# Side-chain changes in a nanobody modelled against HicA

HicA is the toxin of a bacterial toxin-antitoxin system, here from Lachnospiraceae.

Target sequence: MPKKKDLIEKLFRKPYPRNFTTRELDTLMGKCNCVKFQGGRGSGIGYRHTITGRQVQFDGPHPGNELYRDMVDRIKNFIIEIDEKE

The binder is a nanobody, numbered sequentially rather than by an antibody scheme.

Starting design: QVQLQESGGGLVQAGGSLRLSCVASGRISDSIIMVWFRQAPGKERKFVAAILGDVTHYAESVKGRFTISRDNAKNTVHLQMNSLKPEDTAVYYCHSMYLEDDVSYWGKGTQVTVSS

Structure prediction before any mutation:
């Protein structure tokens, strides 16, 4: 199973990583003490950091196997922001 | 234990430039994310810029104006701040995220004040 550090490195190593999957995102968010939730229209997803209550949410159809560029940017911001609270 | 020390802050007029530096007591490798945060009076600390290896990431509010860079030979990370605005006034903190052992460190901060 991929380690938290390997997933963060994959996410940050390139401006927009190829082949970063939604399954990998779920794994990373779990290792960051986040819980997944479903968006308001049934097809969106979100993550809530249990310690700080911070959230990130994505609307629209269920993502395919890969993250879109705007999702990558927002996830990078989220990872950095929840780390500052440790 | 890693210590981070920021420098380069000061007073500058709007439109001006400053270059911040952060020196780490330990090696800054390609497996460490170096981050700048800032905190304005009465507000929460906010992300500004990050670098892992040669790859950079910026907050939307600073894109095109700020540039983060690193000098591994000197264990130093820089933040070049151009086109400064009064809303950039804050204490700027250097932050390191050590991915291998899941720890992070903070510098003590350097004050940047942008006058109108």
């Amino acid at each position: 199973m991929p380690k938290k550090k390997d997933l963060i490195e994959k996410l940050f190593r390139k401006p927009y990583p190829r082949n970063f999957t939604t399954r990998e995102l779920d794994t990373l968010m779990g290792k960051c003490n986040c819980v997944k939730f479903q968006g308001g229209r049934g097809s969106g997803i979100g993550y809530r950091h249990t310690i700080t209550g911070r959230q990130v949410q994505f609307d629209g159809p269920h993502p395919g196997n890969e993250l879109y560029r705007d999702m990558v940017d927002r996830i990078k911001n989220f990872i950095i922001e929840i780390d500052e609270k440790e | 234990q890693v210590q981070l020390q920021e420098s380069g802050g000061g007073l500058v007029q709007a439109g001006g430039s400053l270059r911040l530096s952060c020196v780490a007591s330990g090696r800054i490798s390609d497996s460490i994310i170096m981050v700048w945060f800032r905190q304005a009076p009465g507000k929460e600390r906010k992300f500004v810029a990050a670098i892992l290896g040669d790859v950079t990431h910026y907050a939307e509010s600073v894109k095109g104006r700020f540039t983060i860079s690193r000098d591994n030979a000197k264990n130093t990370v820089h933040l070049q701040m151009n086109s400064l605005k009064p809303e950039d006034t804050a204490v700027y903190y250097c932050h390191s995220m050590y991915l291998e052992d899941d720890v992070s460190y903070w510098g003590k901060g350097t004050q940047v004040t942008v006058s109108s």

The target site is mostly helical. One stretch presents Lys4, Lys5, Ile8, Glu9 and Phe12, leading into a loop at Arg13 and Lys14. Another runs from Asp73 to Lys85 and includes the hydrophobic Ile80 and the acidic Asp83 and Glu84. A strand contributes Arg54.

All structures and changes in binding described here come from prediction, not measurement. Each mutant is made from, and compared with, the running best, initially the starting design.

## 1. Position 31

Changing serine 31 to asparagine in CDR1 gives a far lower predicted affinity. The serine hydrogen-bonds to target Glu9, whereas the mutant cannot be placed reliably. The longer amide may suit that bond poorly.

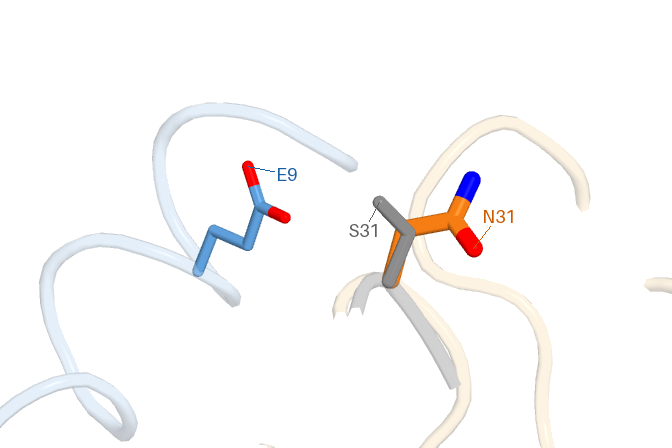
Serine 31 to asparagine, overlaid on the earlier pose beside target Glu9, with the old side chain gray, the new orange and the target blue. The close-ups each come from a single predicted structure, whose polar contacts are dashed; only those that persist from model to model count as bonds in the text.

## 2. Position 95

With histidine 95 changed to arginine in CDR3, the mutant ranks lower. Histidine hydrogen-bonds to target Asp83; arginine bonds to that residue's backbone and lies against Asp83 and Glu84. Despite the complementary charge, it forms no salt bridge, which may explain the lack of benefit.

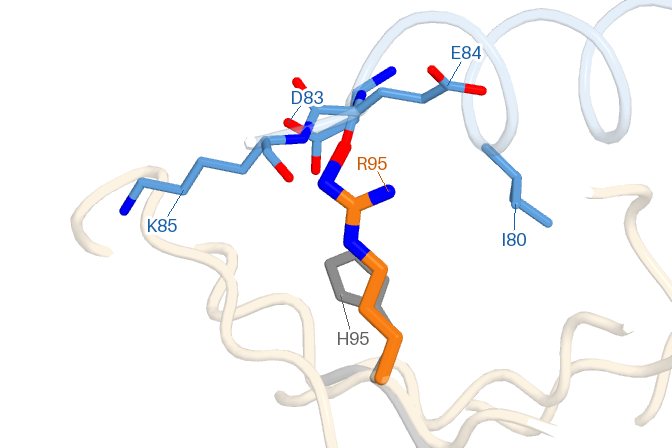
Histidine 95 to arginine, with target Ile80, Asp83, Glu84 and Lys85.

## 3. Position 52

Changing leucine 52 to aspartate in CDR2 is expected to make a far weaker binder. Leucine rests against target Glu9, Phe12 and Arg13, and no dependable pose emerges without it. Aspartate probably sacrifices hydrophobic contact while bringing negative charge near Glu9.

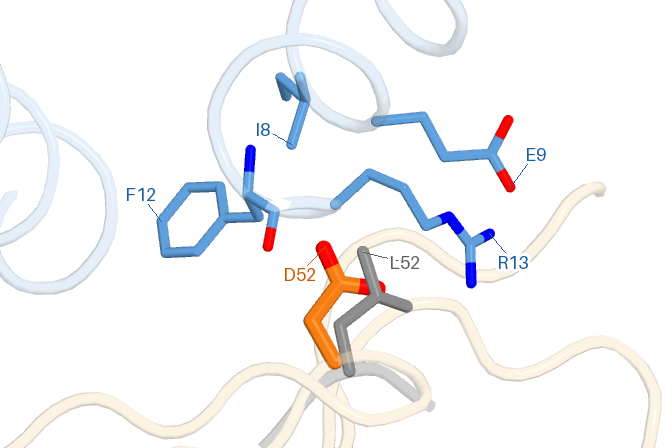
Leucine 52 to aspartate, overlaid on the earlier pose, with target Ile8, Glu9, Phe12 and Arg13.

## 4. Position 55

The change of valine 55 to tyrosine in CDR2 ranks far lower. Valine sits against the target loop at Arg13, Lys14 and Pro15. The mutant's placement is uncertain, perhaps because the ring is too large for this space.

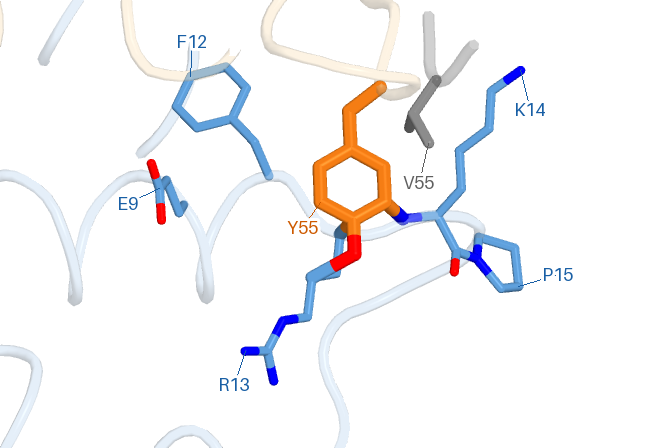
Valine 55 to tyrosine, with target Glu9 and Phe12 to Pro15.

## 5. Position 52

When leucine 52 changes to proline, predicted affinity is far lower, and the complex is not modelled convincingly. Proline is nonpolar, but probably lacks leucine's reach toward target Phe12 and may distort CDR2.

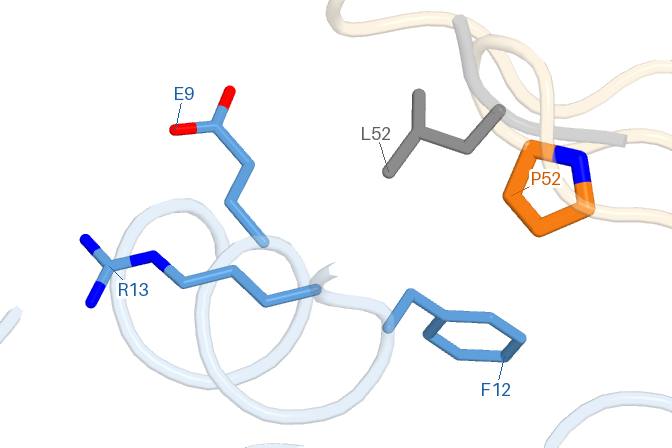
Leucine 52 to proline, with target Glu9, Phe12 and Arg13.

## 6. Position 57

Changing histidine 57 to tryptophan in CDR2 lowers predicted affinity. Histidine touches target Asp73 and Lys76 and hydrogen-bonds to Asn77. Tryptophan instead meets Phe12 and Ile80, and these hydrophobic contacts apparently do not repay the lost polar fit.

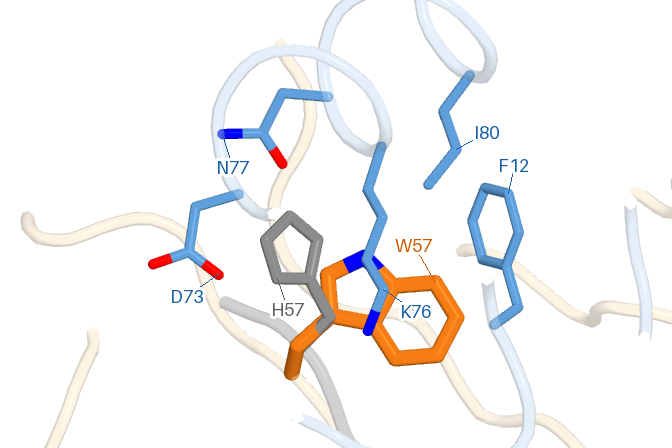
Histidine 57 to tryptophan, with target Phe12, Asp73, Lys76, Asn77 and Ile80.

## 7. Position 53

The mutant changing glycine 53 to tryptophan is expected to be a weaker binder. Glycine has no persistent target contact, while tryptophan reaches target Glu9. Losing glycine's backbone freedom in CDR2 may cost more than this contact provides.

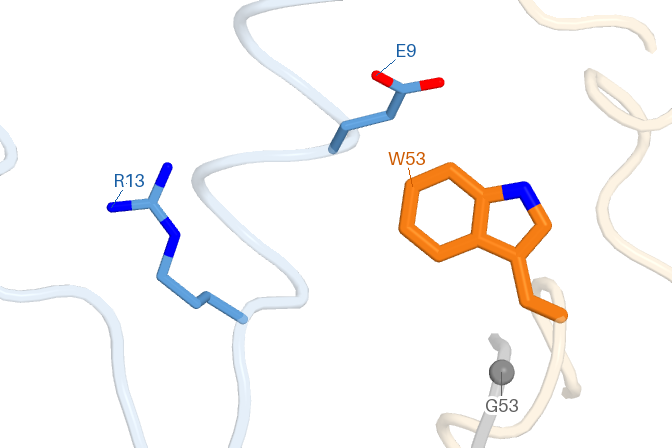
Glycine 53 to tryptophan, with target Glu9 and Arg13.

## 8. Position 100

Changing glutamate 100 to tyrosine in CDR3 ranks far lower. Glutamate lies against target Lys5, a natural partner for an acid. The mutant has no trustworthy pose, possibly because that attraction is gone.

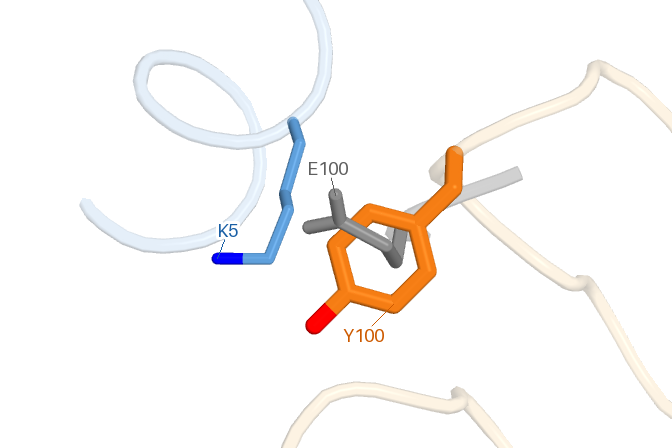
Glutamate 100 to tyrosine, with target Lys5.

## 9. Positions 52, 102 and 104

Changing leucine 52 to lysine, aspartate 102 to valine and serine 104 to threonine gives a far lower predicted affinity. No reliable pose results. The changes remove the leucine beside target Phe12 and the salt bridge to target Lys4, and alter a residue grazing target Asp83. Their effects cannot be separated.

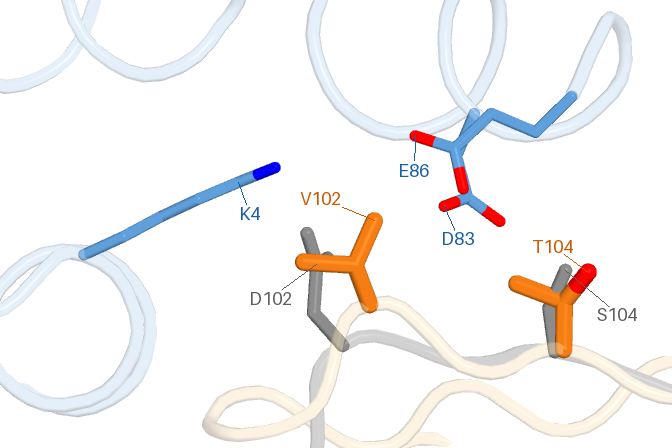
Aspartate 102 to valine and serine 104 to threonine, overlaid on the earlier pose, with target Lys4, Asp83 and Glu86.

## 10. Position 56

With threonine 56 changed to proline, the mutant ranks higher and becomes the running best. Neither residue makes lasting contact with the target, so direct contacts do not explain the gain. Proline may stiffen CDR2 in a useful shape.

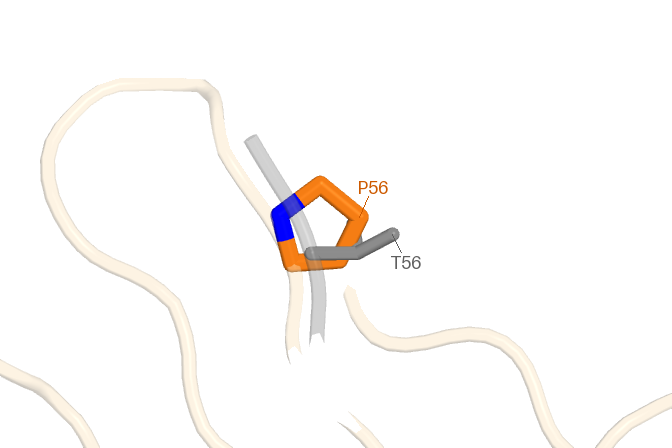
Threonine 56 to proline, with no target residue near enough to draw.

## 11. Position 57

Changing histidine 57 to glutamine is expected to make a far weaker binder. Glutamine retains the hydrogen bond to target Asn77 and adds bonds to Asp73. However, binder Ser31 and Ser104 lose their bonds to target Glu9 and Asp83, suggesting that the local gain disturbs the wider fit.

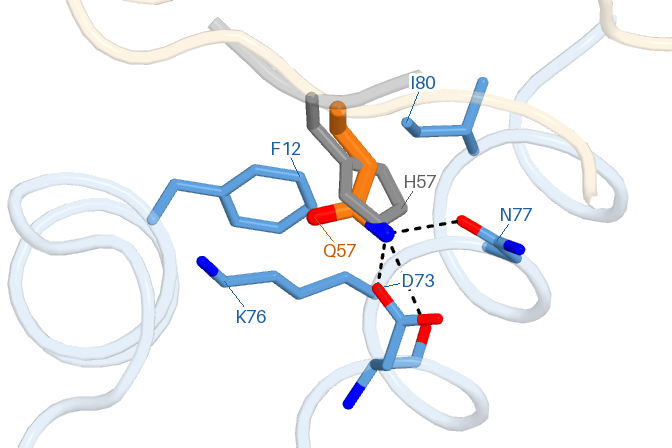
Histidine 57 to glutamine, with target Phe12, Asp73, Lys76, Asn77 and Ile80.

## 12. Position 100

Predicted affinity is lower when glutamate 100 changes to glycine. In the running best, glutamate forms a salt bridge with target Lys5, which glycine cannot reach. Binder Asp102 also loses its bridge to target Lys4, and Ser31 and Ser104 their hydrogen bonds. As with tyrosine, removing the acid appears costly.

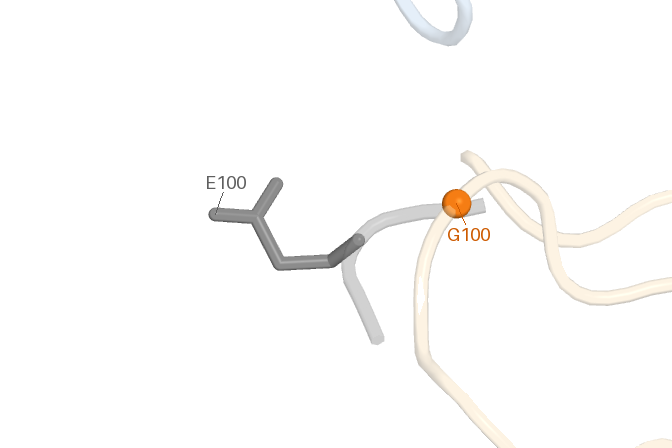
Glutamate 100 to glycine, with the old binder overlaid on the new pose and no target residue near enough to draw.

## 13. Position 55

Changing valine 55 to serine raises predicted affinity, and this mutant becomes the running best. Valine here touches only target Lys14; serine also contacts Phe12 and hydrogen-bonds to its backbone. The backbone of binder Asp54 gains a bond to Lys14, and binder Leu52 reaches target Ile8. A small hydroxyl-bearing residue seems to let CDR2 settle closer.

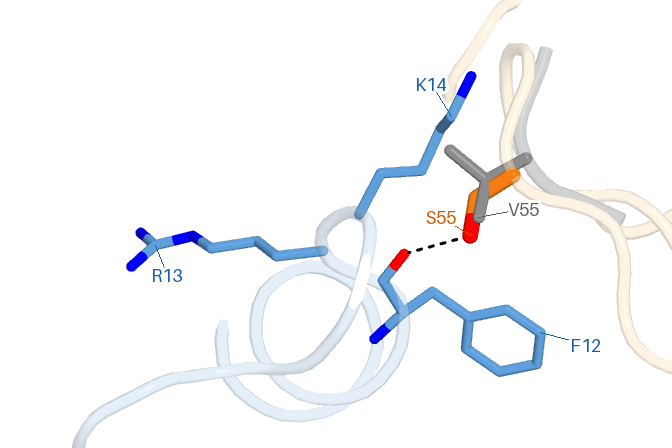
Valine 55 to serine, with target Phe12, Arg13 and Lys14.

## 14. Position 95

The change of histidine 95 to tyrosine ranks about the same and is not kept. Tyrosine preserves a hydrogen bond to target Asp83, adds one to its backbone and rests against Asp83 and Glu84. Losing the binder's Asp102 salt bridge and Ser104 hydrogen bond may offset these gains.

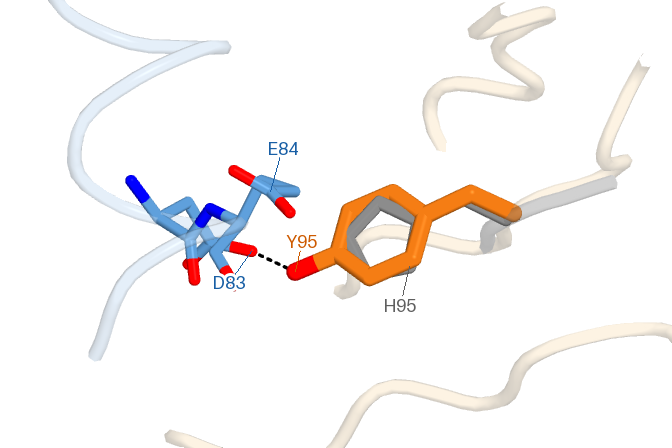
Histidine 95 to tyrosine, with target Asp83 and Glu84.

## 15. Positions 54, 57 and 100

Changing aspartate 54 to glutamine, histidine 57 to tyrosine and glutamate 100 to isoleucine ranks far lower. These positions previously met target Lys14, Asn77 and Lys5, respectively, but the mutant's pose is unresolved. Earlier losses at 57 and 100 make both suspects, without establishing either.

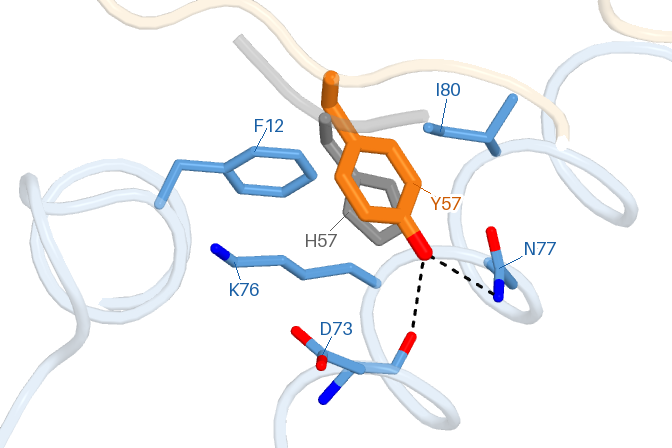
Histidine 57 to tyrosine, with target Phe12, Asp73, Lys76, Asn77 and Ile80.

## 16. Positions 30, 35 and 55

With aspartate 30 changed to glutamate, valine 35 to threonine and serine 55 to threonine, predicted affinity is far lower. Positions 30 and 35 still only brush target Glu9 and Ile80, and Thr55 keeps serine's contacts. Elsewhere, binder His95 loses its bond to target Asp83 and Met97 its contact with Ile80. No single change can be blamed.

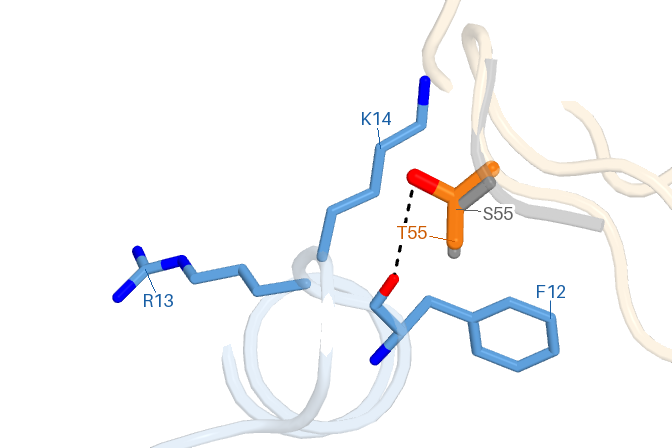
Serine 55 to threonine, with target Phe12, Arg13 and Lys14.

## 17. Position 31

Changing serine 31 to asparagine, now alongside Pro56 and Ser55, is expected to give a weaker binder. Asparagine trades the hydrogen bond to target Glu9 for contact with Lys5, and binder Ser104 loses its bond to target Asp83. A new salt bridge from binder Lys63 to target Asp73 apparently does not compensate.

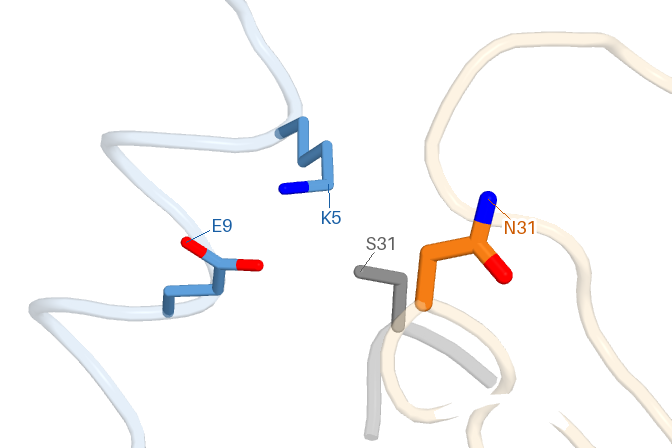
Serine 31 to asparagine, with target Lys5 and Glu9.

## 18. Positions 31, 32 and 95

The mutant changing serine 31 to asparagine, isoleucine 32 to valine and histidine 95 to tyrosine ranks higher and becomes the running best. Asn31 only skims target Glu9, and position 32 stays clear of the target. Tyr95 hydrogen-bonds to target Asp83 and the backbones of Asp83 and Glu84, while binder Asp102 sits near the like-charged Asp83. Alone, Asn31 ranks lower and Tyr95 level, and Val32 is untested, so the credit belongs to the combination.

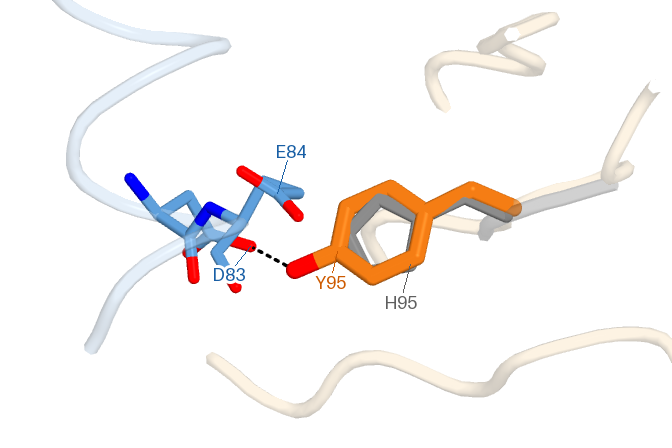
Histidine 95 to tyrosine, with target Asp83 and Glu84.

## The resulting design

The best design overall carries Asn31, Val32, Ser55, Pro56 and Tyr95. It ranks far higher than the start, and its interface is modelled with confidence.

Final sequence: QVQLQESGGGLVQAGGSLRLSCVASGRISDNVIMVWFRQAPGKERKFVAAILGDSPHYAESVKGRFTISRDNAKNTVHLQMNSLKPEDTAVYYCYSMYLEDDVSYWGKGTQVTVSS

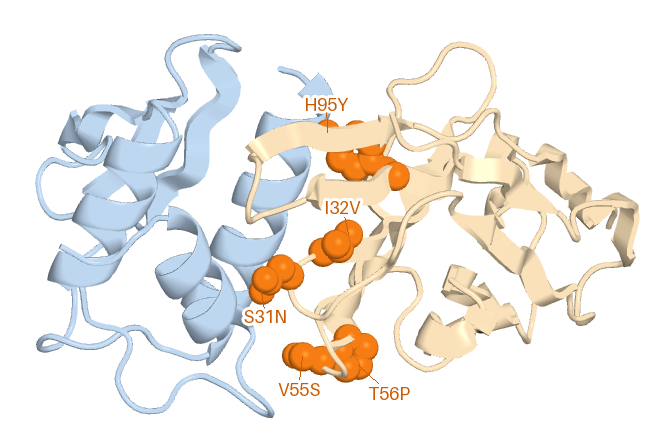
The final complex, with the target pale blue, the binder pale orange and changed side chains as orange spheres.

## What the target wants from a binder

The predictions favor hydrophobic cover for the target's exposed nonpolar residues. Binder Ile33 and Leu52 meet Phe12, Leu99 meets Ile8, and Val35, Phe37, Phe47 and Met97 surround Ile80. Around these, binder Glu100 and Asp102 pair with target Lys5 and Lys4, while framework Glu44 bridges to target Arg54 and Lys85, and Arg45 to target Glu84. Of these binder positions, only 52 and 100 are tested individually.

In CDR2, the predictions favor leucine at 52, glycine at 53, a small hydrogen-bond donor such as serine at 55, proline at 56 and histidine at 57. Histidine or tyrosine at 95 suits target Asp83. They disfavor bulky rings at 53 and 55, replacing Leu52 or His57, removing the acid at 100, arginine at 95, and asparagine at 31 on its own. Added contacts at one position are no guarantee of higher predicted affinity, especially when others are lost across the interface.